# Nanobody substitutions at a helix and strand site on a HAD-superfamily hydrolase

An isoleucine on a helix near the target's C terminus stood out at this site, offering a hydrophobic surface beside a run of acidic residues. The target was a HAD-superfamily hydrolase (subfamily IA, variant 3) from Pseudonocardiaceae, and the binder was a nanobody. All structures and outcomes came from computational prediction, and real binding may differ.

Target sequence: MYEALVVDYAGVFTEPAIVEVVRAARRSGLRTALLSNADRRPLVPDLFDVVVVSGEVGVAKPNKAVYDLVAERLGTTPDRCVFVDDIARYVRGAAAAGMTGVHHITVESTVDELEILLGRKLSA

Starting nanobody: EVQLVESGGGQVETGGSLRLSCQASGSLFSLYTFAWFRQRPGKEREFVATIRIDDSLTTYGSSVKGRFTISRDNAKSTVYLQMNSLKPEDTAVYYCYAKRGRAKSWGQGTQVTVSS

A model of the two together, with the target as the first chain:
Amino acid sequence: MYEALVVDYAGVFTEPAIVEVVRAARRSGLRTALLSNADRRPLVPDLFDVVVVSGEVGVAKPNKAVYDLVAERLGTTPDRCVFVDDIARYVRGAAAAGMTGVHHITVESTVDELEILLGRKLSA
Amino acid sequence: EVQLVESGGGQVETGGSLRLSCQASGSLFSLYTFAWFRQRPGKEREFVATIRIDDSLTTYGSSVKGRFTISRDNAKSTVYLQMNSLKPEDTAVYYCYAKRGRAKSWGQGTQVTVSS
């Protein structure tokens, strides 16, 4: 059973449809996090319980430590997190840390897999 | 909509292997995300494995990771679940599931029984 949805910023949360997925996930009771390899925190809507930016914490994807940190700050464990990123090696890093990875290719396929994994409606 | 028919279920001893097949109607097979779910006796249906349109993108439930492998063959319009190192707690009805946006289909299920 999953308790959290963790998403990348660039190429994932920058998609308007993915913003709506995060909003729907929160309405369904999931905790949400943004995990970004960047120097600075991006300007984002108030849709995340946790925001981790590599430049602020000193550790980056695909290092196991950054995935552990996100789960810890969400108050859960990696095996209860679904992680979405458009960069395959970061998805593999999340999987190696014990999260369930979703490689974002298209909005439709990402929503399909998330709805299968989370057992929740995430589309309009 | 796609129609799904599972096969390959049966009885096997602990430690054994089975391969389940899910035959789909072929015209839109390559556009679907497929999954296997199972319903153990007295339990709710639970996620087992999923495979996306890009068949290198697979995800497994924690209880089956490392033992089960999902795959697909677009030419045969078939999804497979290879189940190795089977345990009595793997005894369940296994369901094939297909999803493409709002289009969803379930198979009828196939029984897997793992004896001690």
């Amino acid at each position: 059973m999953y308790e959290a949805l963790v998403v990348d910023y660039a190429g994932v949360f920058t998609e308007p449809a993915i913003v709506e997925v995060v909003r729907a996930a929160r309405r369904s009771g999931l905790r949400t996090a943004l995990l970004s390899n960047a120097d600075r925190r991006p300007l984002v809507p108030d849709l995340f319980d946790v925001v981790v930016v590599s430049g602020e914490v000193g550790v980056a994807k695909p290092n196991k430590a950054v995935y552990d940190l996100v789960a810890e700050r969400l108050g859960t464990t990696p095996d209860r997190c679904v992680f979405v990123d458009d960069i395959a090696r970061y998805v593999r890093g999340a999987a190696a840390a014990g999260m369930t990875g979703v490689h974002h290719i298209t909005v439709e396929s990402t929503v399909d897999e998330l709805e299968i994994l989370l057992g929740r409606k995430l589309s309009a | 909509e796609v129609q799904l028919v599972e096969s390959g279920g049966g009885q096997v001893e602990t430690g054994g292997s089975l391969r389940l097949s899910c035959q789909a109607s072929g015209s839109l097979f390559s556009l679907y995300t497929f999954a296997w779910f199972r319903q153990r006796p007295g339990k709710e249906r639970e996620f087992v494995a999923t495979i996306r349109i890009d068949d290198s993108l697979t995800t497994y439930g924690s209880s089956v990771k490392g033992r089960f492998t999902i795959s697909r063959d677009n030419a045969k319009s078939t999804v497979y679940l290879q189940m190795n190192s089977l345990k009595p707690e793997d005894t369940a009805v296994y369901y094939c599931y297909a999803k493409r946006g709002r289009a969803k289909s379930w198979g009828q299920g196939t029984q897997v029984t793992v004896s001690s």

Residues were numbered sequentially along each chain, without an antibody numbering scheme. In the starting model, the isoleucine, target I116, was surrounded by binder T33, A35, F37, F47 and Y97. Every substitution was made in the binder, and each mutant was compared with the baseline, the best design up to that point.

## 1. Y97->M

Y97->M likely left complex formation about unaffected, and the baseline was kept. In CDR3, methionine lay against target I116 as tyrosine had, suggesting that its long, nonpolar side chain could stand in for the ring.

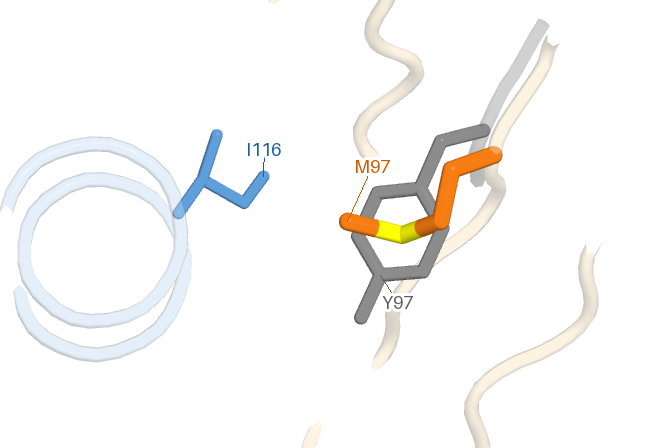
Y97->M beside target I116, with the old side chain in gray, the new one in orange and target residues in blue. Throughout, dashed lines are the polar contacts of just the one model drawn; the discussion ignores those that don't recur across predictions.

## 2. T50->S/R52->F

T50->S/R52->F was predicted to be strongly unfavorable for binding and was dropped. In CDR2, T50 had rested against target E113, while R52 had formed a salt bridge with E113 and hydrogen bonds to H103, S109 and T110. The mutant could not be placed reliably. A rigid aromatic ring may have suited this polar patch poorly, but the substitutions were not separated.

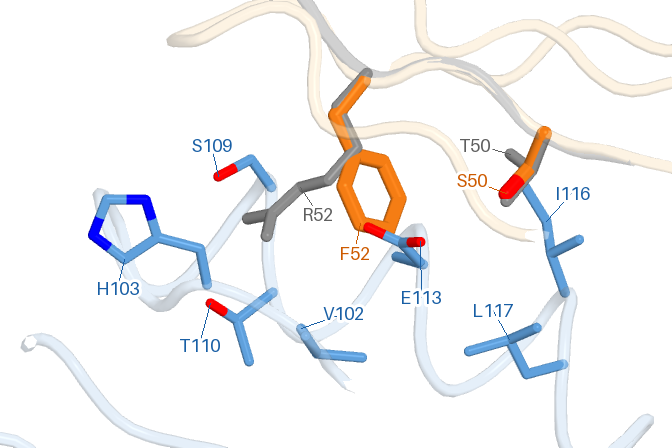
T50->S/R52->F overlaid on the earlier pose, near target H103, S109, T110 and E113.

## 3. G101->Y

The G101->Y mutant was expected to bind more weakly than the baseline and was not kept. This CDR3 position retained its backbone hydrogen bond to target D112, and the tyrosine added contact with E108. The contacts did not explain the decline, although the loop may have benefited from glycine's flexibility.

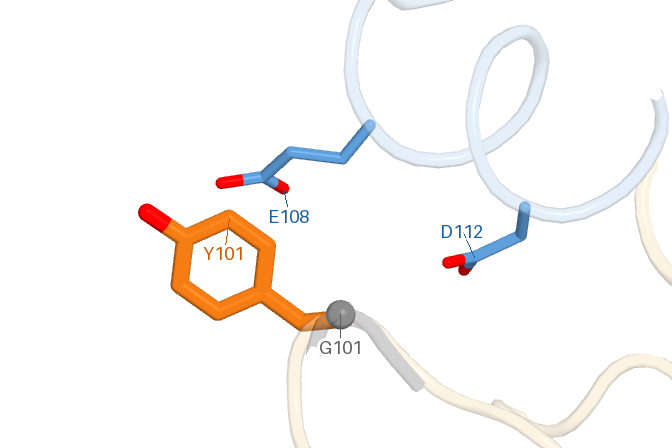
G101->Y with target E108 and D112.

## 4. F34->M/L57->W

F34->M/L57->W likely favored complex formation and became the baseline. Position 34 in CDR1 had no consistent target contact with either residue. In CDR2, L57 had lain against target H103 and I105, whereas tryptophan met H103 and V91. Its broad ring plausibly bridged the strand and neighboring helix, though a contribution from M34 could not be excluded.

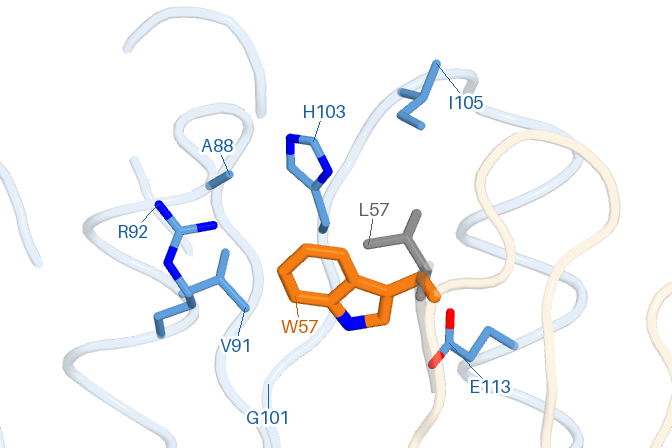
L57->W near target V91, H103 and I105.

## 5. R52->S

R52->S was predicted to be favorable for binding and was carried forward. Arginine's salt bridge with target E113 and hydrogen bond to the H103 backbone gave way to a serine that only grazed I105 and E113. Binder T50 and T59 also lost contact with E113. However, binder I53 gained contact with target S109, and W57 reached R92 and A95. The smaller side chain may have let CDR2 settle more closely, outweighing the lost polar bonds.

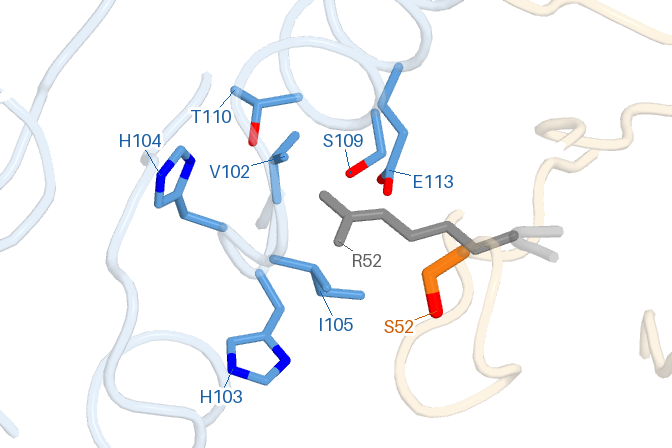
R52->S near target H103, I105, S109 and E113.

## 6. K99->Y

The K99->Y mutant was expected to bind far more weakly than the baseline and was discarded. K99 in CDR3 had formed salt bridges with target D112 and E115 while lying alongside I116. Tyrosine yielded no dependable pose, probably because a neutral ring could not replace a flexible cation between these carboxylates.

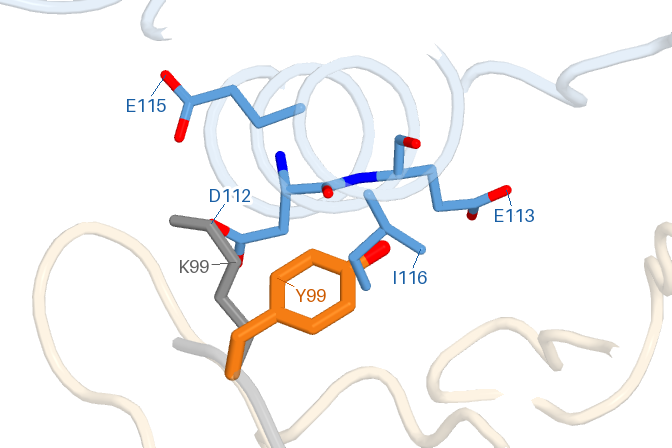
K99->Y overlaid on the earlier pose, with target D112, E115 and I116.

## 7. Y97->R/K99->E

Y97->R/K99->E likely disfavored complex formation strongly and was rejected. The binding position became uncertain. In the baseline arrangement, arginine would have brought a charge to hydrophobic target I116, and glutamate would have faced the like charges of D112 and E115. Either mismatch could have been responsible.

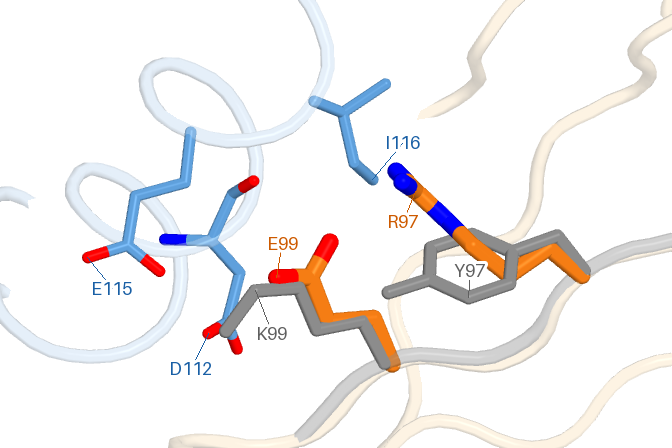
Y97->R/K99->E overlaid on the earlier pose, with target D112, E115 and I116.

## 8. I53->L/Y97->S

I53->L/Y97->S was predicted to be highly unfavorable for binding and was set aside. I53 in CDR2 had contacted target I105 and S109, and Y97 had covered part of I116. No reliable complex emerged. Serine may have been too short to cover I116, and leucine's different branching may also have mattered.

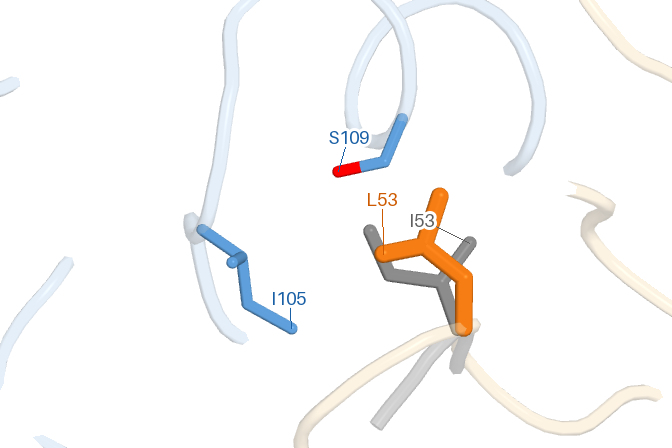
I53->L overlaid on the earlier pose, with target I105 and S109.

## 9. K104->D

The K104->D mutant was expected to bind more tightly than the baseline and replaced it. Neither residue at this CDR3 position made lasting contact with the target, so direct interactions did not account for the gain.

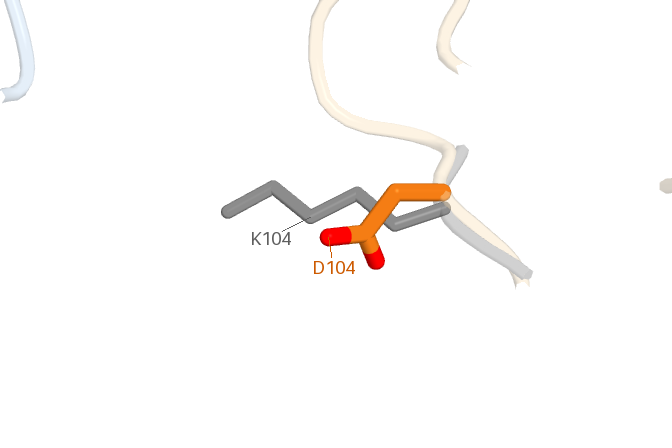
K104->D, with no target residue near enough to be drawn.

## 10. T59->S/G101->K

T59->S/G101->K likely disfavored complex formation by a wide margin and was not retained. In CDR2, position 59 exchanged its contact with target L117 for a hydrogen bond to the backbone of target G101. In CDR3, the new lysine touched target E108 and kept the backbone bond to D112, but binder K99 lost its salt bridge with D112. As with tyrosine, replacing the glycine may have disturbed the loop, although the lost L117 contact could also have counted.

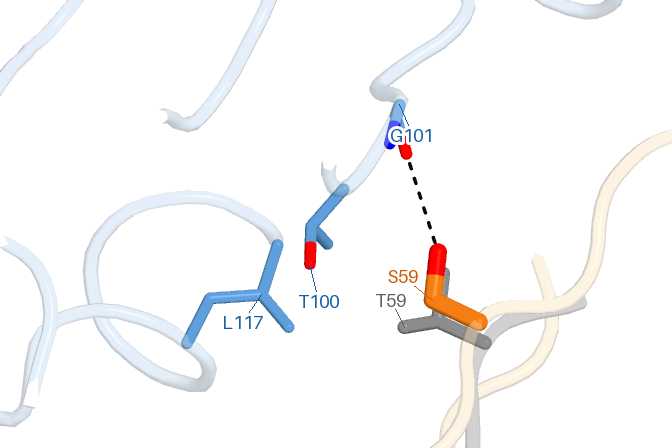
T59->S with target T100, G101 and L117.

## 11. T33->S/Y97->I

T33->S/Y97->I was predicted to be very unfavorable for binding, and the baseline stood. T33 in CDR1 and Y97 in CDR3 had both bordered target I116, and the mutant had no trustworthy pose. Shortening both side chains may have opened the pocket around that isoleucine, but their separate effects were unknown.

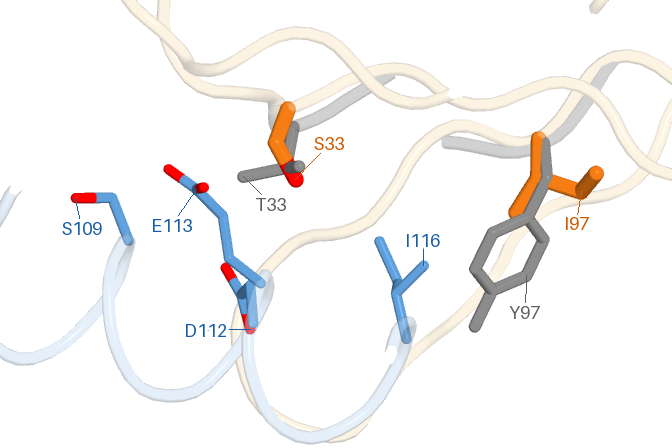
T33->S/Y97->I overlaid on the earlier pose, near target D112, E113 and I116.

## 12. L28->G/L31->R

The L28->G/L31->R mutant was expected to bind more tightly than the baseline and was adopted. Neither CDR1 position held a persistent target contact before or after, leaving the gain unexplained by contacts. A change in loop shape or added positive charge near the acidic helix may have helped.

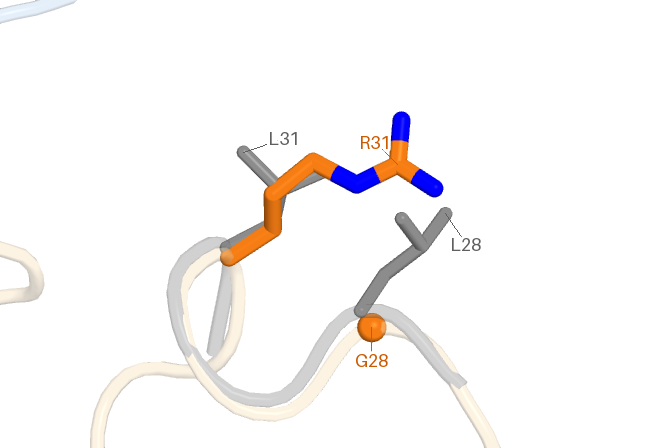
L28->G/L31->R, with no target residue within drawing range.

## 13. I53->L/R100->N

I53->L/R100->N likely disfavored complex formation markedly and was dropped. Leucine kept the contact with target S109 but lost I105. In CDR3, R100 had formed a salt bridge with target E108, whereas asparagine only brushed E108 and D112. Binder T59 gained contact with target T100, and the binder G101 backbone bonded to E108, but these apparently did not offset the hydrophobic and ionic losses.

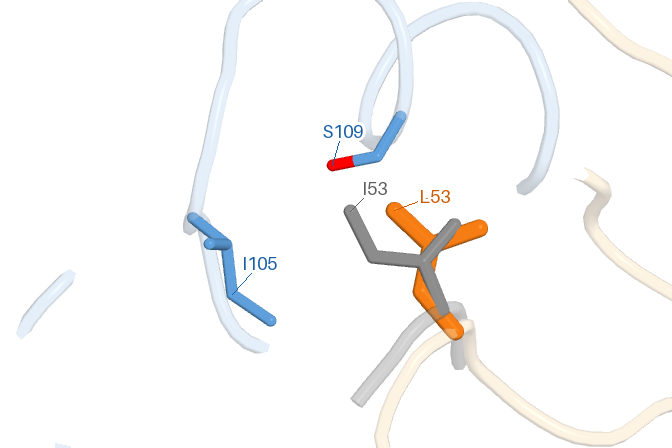
I53->L with target I105 and S109.

## 14. I53->V/K99->Q

I53->V/K99->Q was predicted to be strongly unfavorable for binding and was rejected. The nanobody adopted a different pose, in which valine had no regular target contact. Glutamine left D112, E115 and I116, instead touching target L43 and hydrogen bonding to the R41 and L43 backbones. This was consistent with the charge of K99 anchoring the original pose, though valine may have contributed.

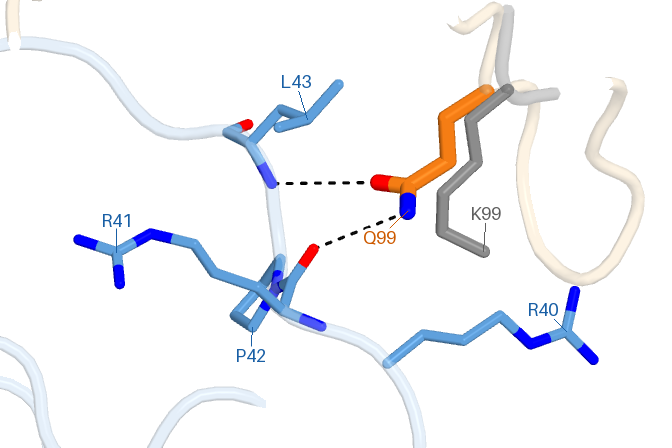
K99->Q with the old binder overlaid on the new pose, near target R41 and L43.

## 15. S52->I/R100->N

The S52->I/R100->N mutant was expected to bind much more weakly than the baseline and was discarded. The new isoleucine lay against target I105, but binder I53 lost I105 and S109, and W57 traded A95 for A88. Binder T50 and T59 regained contact with target E113. Asparagine again removed the E108 salt bridge. Crowding in CDR2 and the missing charge were both plausible causes.

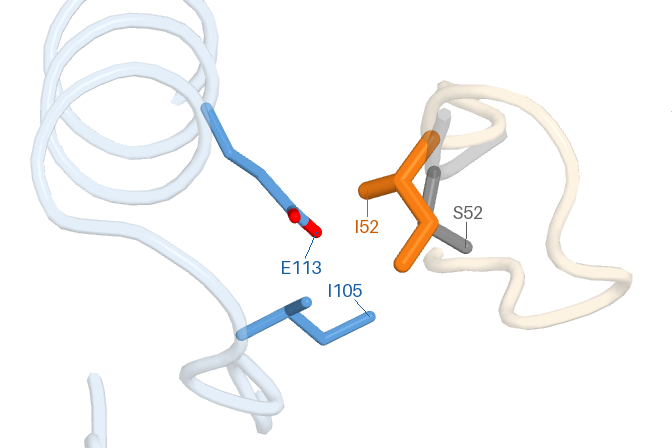
S52->I with target I105 and E113.

## 16. S52->R

S52->R likely disfavored complex formation, so serine was kept. Arginine restored the salt bridge with target E113 and hydrogen bonded to H103 and S109, while binder D54 and D55 gained hydrogen bonds to S109 and H103, respectively. Yet I53 lost target I105 and S109, and W57 lost A95. This reversal supported the inference that the fit of I53 and W57 mattered more than additional polar bonds.

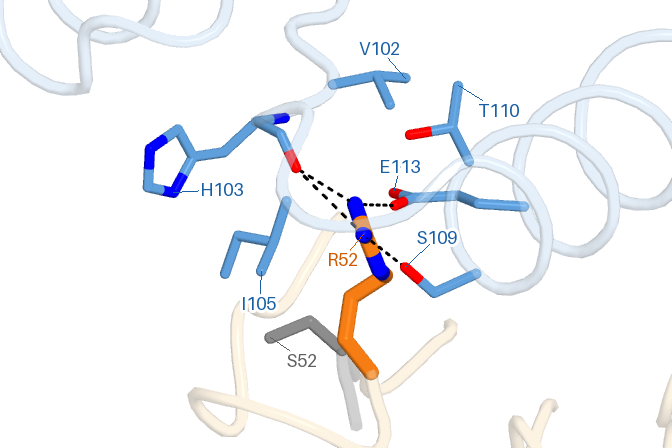
S52->R near target H103, I105, S109 and E113.

## 17. T59->N

T59->N was predicted to be favorable for binding and became the baseline. Asparagine preserved threonine's contact with target L117 and added a hydrogen bond to the backbone of target G101. Serine had made that bond without holding L117, so the longer amide probably helped by doing both.

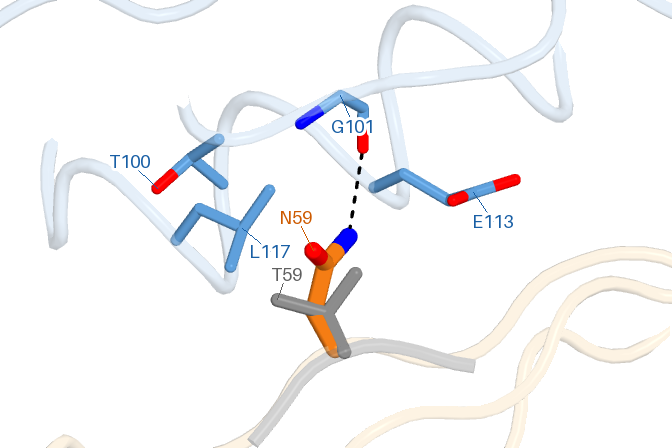
T59->N with target G101, E113 and L117.

## The final design and what the predictions favored

The best design carried L28->G/L31->R/F34->M/R52->S/L57->W/T59->N/K104->D. It was predicted to bind far better than the starting nanobody, with a confidently modelled interface.

Final nanobody: EVQLVESGGGQVETGGSLRLSCQASGSGFSRYTMAWFRQRPGKEREFVATISIDDSWTNYGSSVKGRFTISRDNAKSTVYLQMNSLKPEDTAVYYCYAKRGRADSWGQGTQVTVSS

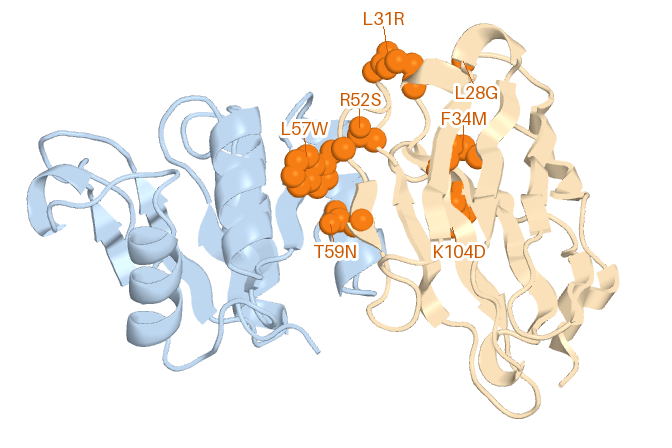
The final complex, with the target in pale blue, the binder in pale orange and side chains that differ from the start as orange spheres.

The predictions favored a hydrophobic pocket around target I116, built from binder T33, A35, F37, F47 and Y97, with methionine tolerated at 97. Along the acidic helix they favored positive side chains: K99 paired with target D112 and E115, and R100 with E108, which R31 also reached in the final model. Glycine was preferred at binder position 101, whose backbone bonded to D112.

In CDR2, the models favored a small residue at 52, isoleucine at 53 against target I105 and S109, and tryptophan at 57 across V91, R92, A95 and H103. Asparagine at 59 combined L117 contact with a hydrogen bond to the target strand.

The predictions argued against bulk at binder positions 52 and 101, removing the positive charge at 99 or 100, replacing I53, and short or charged residues in the I116 pocket, although several of these were tested only in pairs.